# Mutating a nanobody against a BrnT family toxin

The surface this nanobody covered in the starting model took in a short loop, several strands, the N-terminus and an arginine-bearing helix near the C-terminus. It belonged to the target, a bacterial BrnT family toxin. Every structure and every effect on binding described here was a computational prediction, not a measurement.

Target sequence: MEIEWDEIKRFANLRKHGYDLAEAGMVFETPYLIDLDLRRDYGEDRWIVLGYLKGDLIVLVYTDRGEKARIISLRKATLKERRIYEKRITYRL

Starting nanobody: QVQLVESGGGSVQAGGSLRLSCAASGRTSSGYAMAWFRQAPGKERENVAVINIMTGKTYYAESVKGRFTISRDNAKNTVYLQMNSLKPEDTAVYYCAAARFYSGGLPPPSEVDYWGQGTQVTVSS

The two are predicted to dock like this:
């Protein structure tokens, strides 16, 4: 699946979080945990991914736009989110 | 929270072909790693194919390489298993599976979060 993003949001995400939305695809090349975000009705399916980007555990949010995944945000995982990831992967590392 | 329903099973002569389908309810499966497993009588359930929809990478058990193809139709939220050159040894119940955690390769059954009910495939000689 190809990825896409909004260039204004890409720049804002770099300034705010230090991560480049264009690199989001790398998150899927190492072990990752994914789930559908059901906390709100966004009018479209949103996915939350816990995975690694360049050695950092990150949270990636995207929407499925048919043949493309639209990257919404990319930020460092919190300690609580890291515990969730580690609980699921403990016996694999 | 996701329901998986397999179809397309049946009986076929050796050398024949079948295409299995796995439909998921709603849009809840589109981000998961999707797989096909099979279980022959008296044997353990084994993974035969997996697709990472995001990267497009696929993995196959050695016993089915070159004969089976896993694919997904994004518009229909459906995963397929095309089975060609079928052998009597392919006789089994085939299960569609979905996983929230994926670390590459062929995941074991213990890493599956959602199972379908299964569809019987019988290959006669």
């Amino acid at each position: 699946m190809e990825i896409e993003w909004d260039e204004i949001k890409r720049f804002a995400n770099l300034r705010k979080h230090g991560y480049d939305l264009a690199e989001a695809g790398m998150v899927f090349e190492t072990p990752y945990l994914i789930d559908l975000d059901l906390r709100r009705d966004y009018g479209e399916d949103r996915w939350i991914v816990l995975g690694y980007l360049k050695g950092d555990l990150i949270v990636l949010v995207y929407t499925d736009r048919g043949e493309k995944a639209r990257i919404i945000s990319l930020r460092k995982a919190t300690l609580k989110e890291r515990r969730i990831y580690e609980k699921r992967i403990t016996y694999r590392l | 929270q996701v329901q998986l329903v397999e179809s397309g099973g049946g009986s076929v002569q050796a050398g024949g072909s079948l295409r299995l389908s796995c439909a998921a309810s709603g849009r809840t499966s589109s981000g998961y790693a999707m797989a096909w497993f099979r279980q022959a009588p008296g044997k353990e359930r084994e993974n035969v194919a997996v697709i990472n929809i995001m990267t497009g990478k696929t993995y196959y058990a050695e016993s089915v390489k070159g004969r089976f193809t896993i694919s997904r139709d994004n518009a229909k939220n459906t995963v397929y298993l095309q089975m060609n050159s079928l052998k009597p040894e392919d006789t089994a119940v085939y299960y569609c599976a979905a996983a929230r955690f994926y670390s590459g390769g062929l995941p074991p059954p213990s890493e599956v979060d959602y199972w379908g009910q299964g569809t019987q495939v019988t290959v006669s000689s």

Numbering runs sequentially along each chain, without an antibody scheme. The binder's CDR1 loop lay near target Trp47 and Asp64, CDR2 near Met1 and Phe28, and CDR3 between the Pro31–Asp35 stretch and the helix. Both chains began with a Tyr32.

A script chose the mutations, all in the binder. Each variant was built on and compared with the current lead, initially the starting nanobody.

## R27N and Y102L

Within the binder, R27N and Y102L sharply decreased predicted affinity. Arg27 in CDR1 had only grazed target Asp45, while Tyr102 in CDR3 had packed against target Tyr32 and shared a backbone hydrogen bond with it. The variant could not be placed reliably on the target, leaving the cause unclear. Neither mutation was kept.

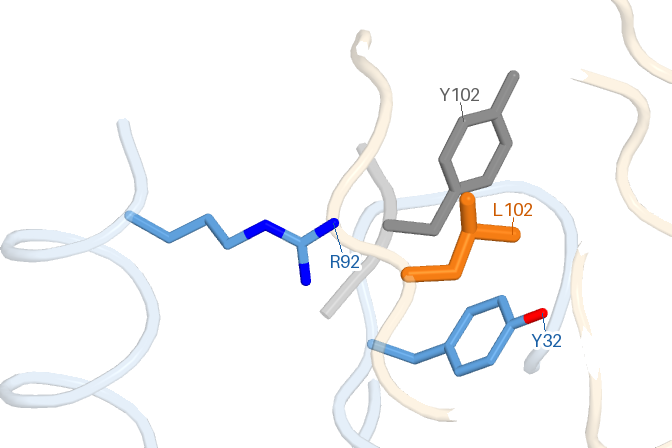
Y102L beside target Tyr32 and Arg92, with the old side chain gray, the new one orange and target residues blue, as in all the close-ups. Here and below, any dashes link polar atoms that lie close in one sampled model; the discussion ignores those that don't recur across predictions.

## N52F, F101R and D113S

N52F, F101R and D113S were expected to render the binder far less potent, and were dropped. In CDR2, Phe52 could not replace Asn52's hydrogen bond to target Tyr32. In CDR3, Ser113 gave up a salt bridge to target Arg88.

Phe101 had nestled among target Pro31, Tyr32, Leu33, Arg88 and Ile89. Arg101 instead paired with target Asp35 and brought its positive charge near Arg88. The binder shifted, and the backbone bonds from its Arg100 and Tyr102 to target Ile34 and Tyr32 broke. Trading hydrophobic packing for charge plausibly contributed.

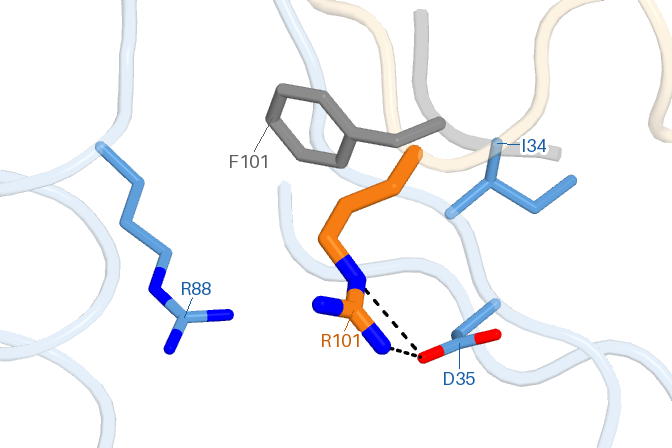
F101R with target Ile34, Asp35 and Arg88, the old binder laid onto the new pose.

## P108D

Binding-wise, the P108D variant was predicted to be essentially unchanged. Pro108 in CDR3 had no lasting target contact, and aspartate merely brushed target Arg92, apparently too loosely to profit from the opposite charge. The current lead stayed.

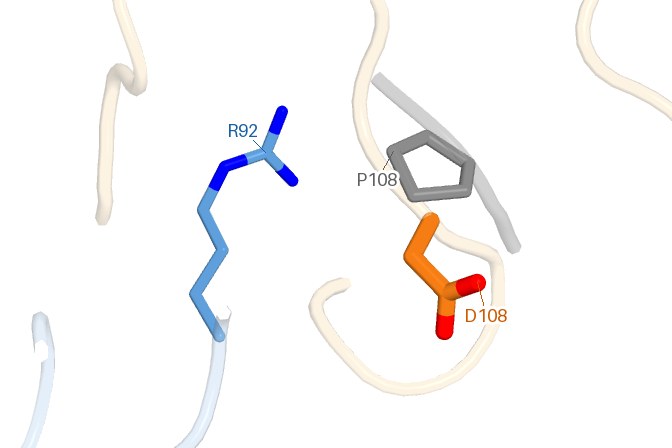
P108D beside target Arg92.

## Y32K, Y102M and S103V

Owing to Y32K, Y102M and S103V, the modelled complex weakened greatly. In CDR1, binder Tyr32 had hydrogen-bonded to target Asp35 and leaned on Trp47. In CDR3, Tyr102 had rested on target Tyr32, while Ser103 touched target Pro31 and bonded to Arg92. Losing aromatic packing may have hurt, but no dependable pose emerged to show it. The set was discarded.

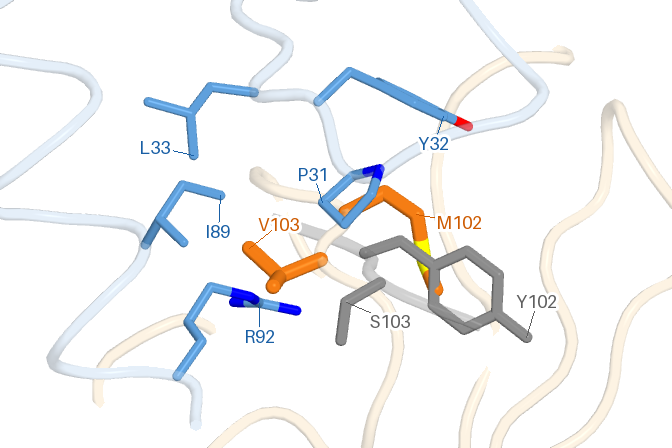
S103V and Y102M with target Pro31, Tyr32, Leu33, Ile89 and Arg92.

## S103P

Introducing S103P brought a large improvement in predicted binding. Proline gave up serine's hydrogen bond to target Arg92 and only skimmed Pro31, and binder Asp113 lost its salt bridge. Meanwhile, CDR1 gained: Ser29 packed on target Trp47 and bonded to Tyr62, and Ser30 met target Met1. Binder Arg100 also no longer sat close to the like-charged target Arg88.

Proline restricts backbone rotation, so it may have held CDR3 in a shape that seated the whole binder better. This variant became the current lead.

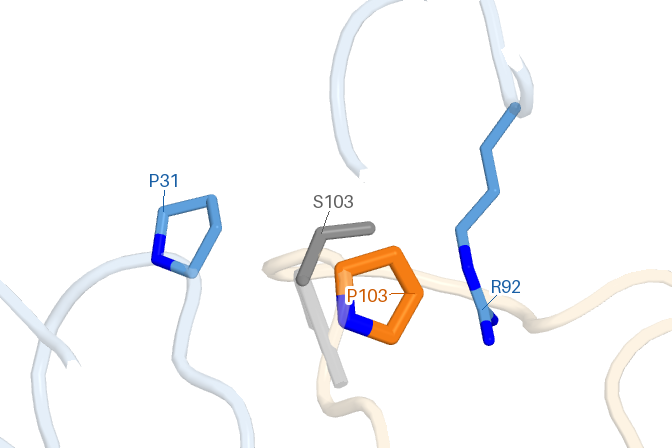
S103P with target Pro31 and Arg92.

## G104A

Within the binder, G104A did not appreciably alter predicted affinity. Gly104 in CDR3 had grazed target Pro31, and alanine's methyl group settled against both Thr30 and Pro31. There was room for it but no clear benefit, so it was not retained.

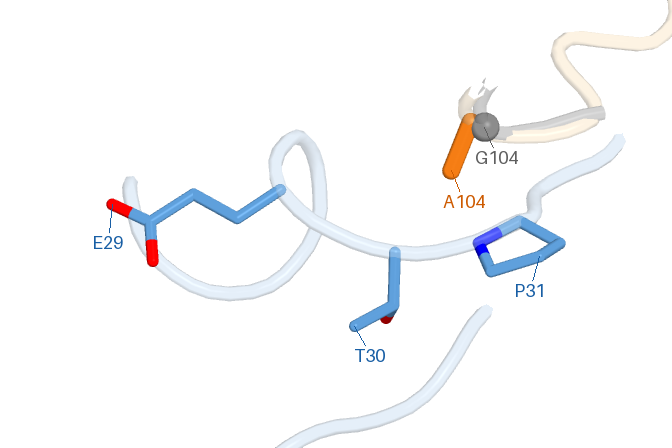
G104A with target Glu29, Thr30 and Pro31.

## Y32F

Y32F was computed to make the binder much less potent than the current lead. Binder Tyr32 had by now been packing on target Ile34 and Trp47. With its hydroxyl removed, the pose moved and the ring only brushed target Tyr91. Binder Met54 also lost its backbone bond to target Met1. The old contacts did not explain so large an effect, and the variant was set aside.

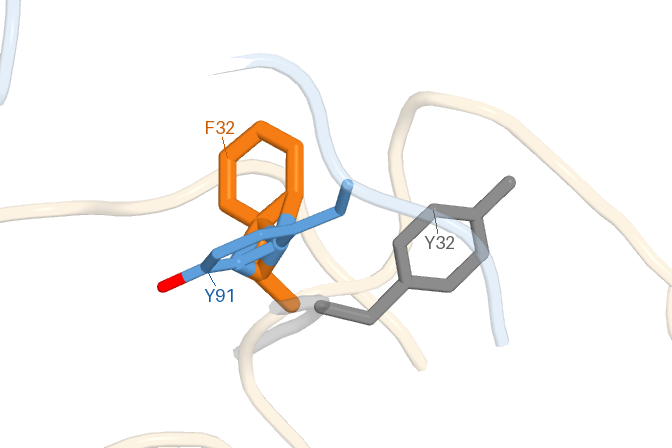
Y32F with target Tyr91, the old binder laid onto the new pose.

## T28I

Binding-wise, the T28I variant was severely impaired in the prediction, and was passed over. Thr28 in CDR1 had lightly touched target Trp47 and Asp64, and isoleucine retained only the touch on Asp64. The binder shifted, and neighboring Arg27 lost its packing on target Leu36 and its salt bridge to Asp45. The damage seemed indirect.

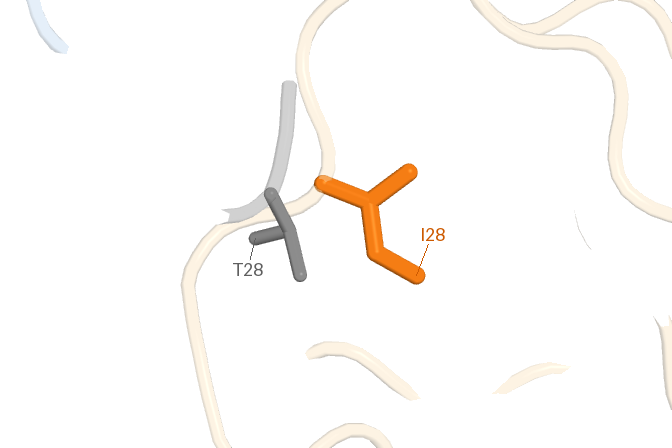
T28I, the old binder laid onto the new pose, with no target residue near enough to draw.

## Y32F and P107L

Owing to Y32F and P107L together, the modelled complex strengthened, and this variant became the current lead. Phe32 now stayed on target Ile34 and Trp47, a hydrophobic surface suited to its ring, and binder Tyr102 added packing on target Thr30.

Neither proline nor leucine at CDR3 position 107 held a steady target contact, yet P107L was all that separated this variant from Y32F alone. It may have worked through loop shape, though the contacts did not show how.

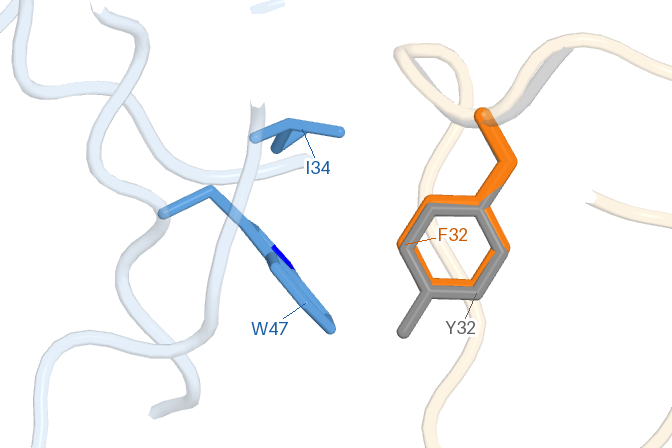
Y32F with target Ile34 and Trp47.

## F32M

Introducing F32M gave no real shift in predicted binding. The flexible methionine touched target Ile34 and Trp47 more lightly than phenylalanine had, suggesting that a ring was not essential in this setting. Phe32 stayed.

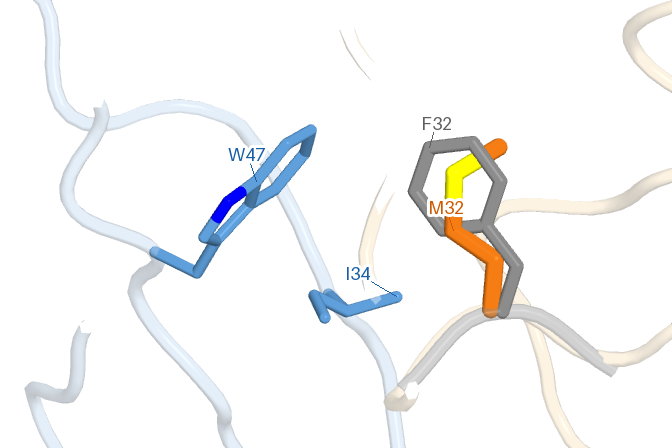
F32M with target Ile34 and Trp47.

## T28I, F101L and G104A

Within the binder, T28I, F101L and G104A jointly increased predicted affinity, and all were carried forward. Phe101 had been packing on target Leu33, Ile89 and Arg92. The smaller but still hydrophobic leucine fitted against Leu33, Arg88 and Ile89. Ala104 again covered target Thr30 and Pro31, Ile28 kept threonine's glancing contacts, and binder Pro108 reached target Leu93.

No single mutation could take the credit. On an earlier lead, T28I had been predicted to hurt and G104A to be neutral, so context apparently mattered.

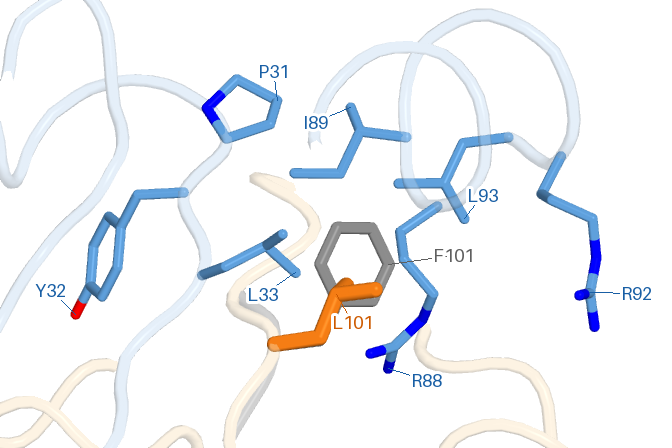
F101L with target Pro31, Tyr32, Leu33, Arg88, Ile89, Arg92 and Leu93.

## G31Y and Y102S

G31Y and Y102S were expected to leave the binder far less potent, and were not adopted. The backbone of Gly31 in CDR1 had bonded to target Tyr32 and Tyr62. Tyr31 packed on target Met1, Phe28, Tyr32 and Tyr62 but lost the Tyr62 bond. The pose shifted, and binder Ser29 and Ser30 let go of target Asp64. Ser102 kept the backbone bond to target Tyr32 but no longer covered Thr30. Either mutation could have contributed.

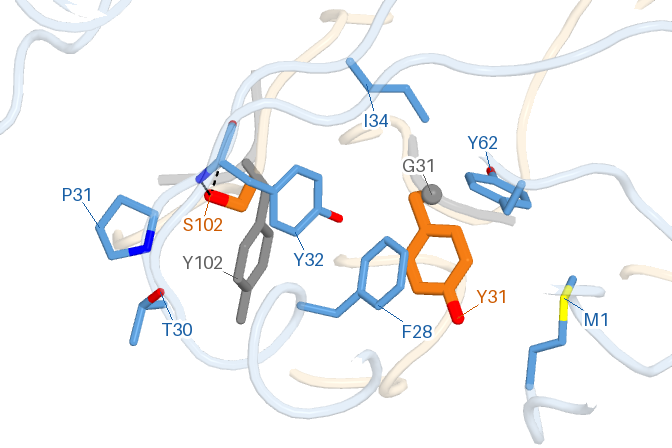
G31Y and Y102S with target Met1, Phe28, Thr30, Pro31, Tyr32, Ile34 and Tyr62.

## G31W

Binding-wise, the G31W variant was predicted to be heavily impaired, so glycine stayed. Tryptophan packed on the same target residues as Tyr31 and likewise lost the backbone bond to Tyr62. Binder Ser30 released target Asp64, and Met54 left target Tyr62 and Ala69. With this position changed alone, the likely lesson was that a bulky side chain displaced better contacts than it made.

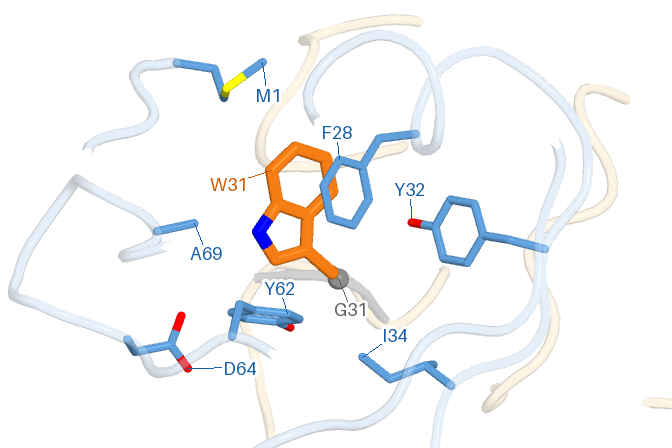
G31W with target Met1, Phe28, Tyr32, Ile34, Tyr62, Asp64 and Ala69.

## G31F, T55E and Y102N

Owing to G31F, T55E and Y102N, the computed complex weakened substantially. Phe31 filled the same site and reached target Ala69, while the CDR1 bonds to target Asp64 again disappeared. In CDR2, Thr55 had packed on target Phe28, but the charged glutamate found no stable partner. Asn102 bonded to target Tyr32 but left Thr30. Crowding at position 31 was a plausible contributor, and the current lead stood.

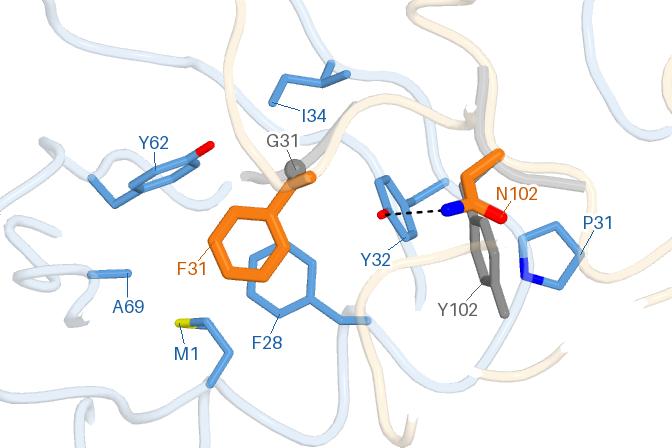
G31F and Y102N with target Met1, Phe28, Pro31, Tyr32, Ile34, Tyr62 and Ala69.

## L101P and A104G

Introducing L101P and A104G produced a steep decline in predicted binding. Pro101 abandoned leucine's site on target Leu33, Arg88 and Ile89, touching Tyr32 and Arg92 instead, and Gly104 lost target Thr30 and Pro31. Binder Arg100 also lost its backbone-to-backbone bond with target Ile34, perhaps because the adjacent proline bent the chain. Both mutations were rejected.

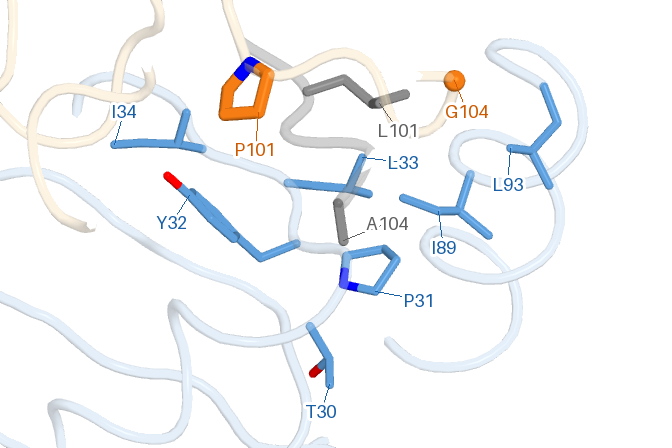
L101P and A104G with target Thr30, Pro31, Tyr32, Leu33, Ile34, Ile89 and Leu93.

## S29E and G31V

Within the binder, S29E and G31V greatly decreased predicted affinity, and neither was kept. Ser29 had packed on target Trp47 and bonded to Tyr62 and Asp64. Glutamate might have repelled that aspartate, and branched valine might have crowded glycine's site, but the variant's placement was too uncertain to tell.

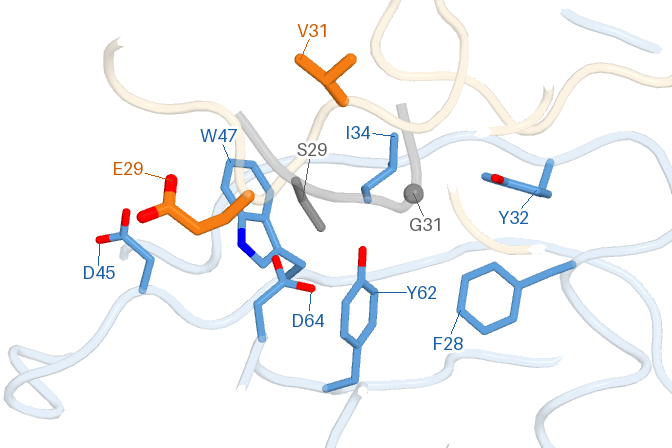
S29E and G31V laid onto the earlier design's pose, with target Phe28, Tyr32, Ile34, Asp45, Trp47, Tyr62 and Asp64.

## The final design

The best design carried T28I, Y32F, F101L, S103P, G104A and P107L. It had a confidently modelled interface and was predicted to bind far better than the starting nanobody.

Final nanobody: QVQLVESGGGSVQAGGSLRLSCAASGRISSGFAMAWFRQAPGKERENVAVINIMTGKTYYAESVKGRFTISRDNAKNTVYLQMNSLKPEDTAVYYCAAARLYPAGLLPPSEVDYWGQGTQVTVSS

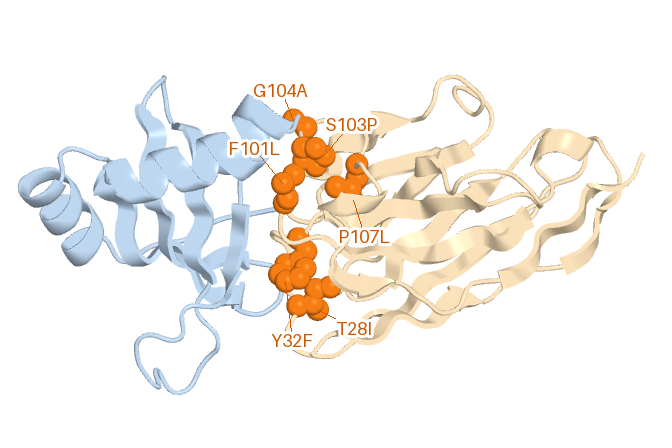
The final complex, with the target pale blue, the binder pale orange and side chains that differ from the start shown as orange spheres.

## What this target wants from a binder

In CDR3, the predictions favored backbone bonds from Arg100 and Tyr102 to target Ile34 and Tyr32, with a hydrophobic residue between them facing target Leu33 and Ile89. Proline suited position 103, and the small alanine fitted at 104. Binder Arg100 and Glu111 supplied opposite charges for target Asp35 and the Arg88/Arg92 pair.

In CDR1, they favored glycine at 31, small polar serines at 29 and 30 for target Asp64, and phenylalanine or methionine at 32, alongside Leu107 in CDR3. Binder Arg27 paired with target Asp45. In CDR2, Asn52 provided hydrogen bonds, while Met54 and Thr55 packed around target Phe28.

The predictions argued most clearly against bulk at binder position 31. Arginine or proline at 101 and replacements for Tyr102 also looked risky, although these were only tried alongside other mutations. Added packing was not worthwhile in these models when it cost the close hydrogen bonds around it.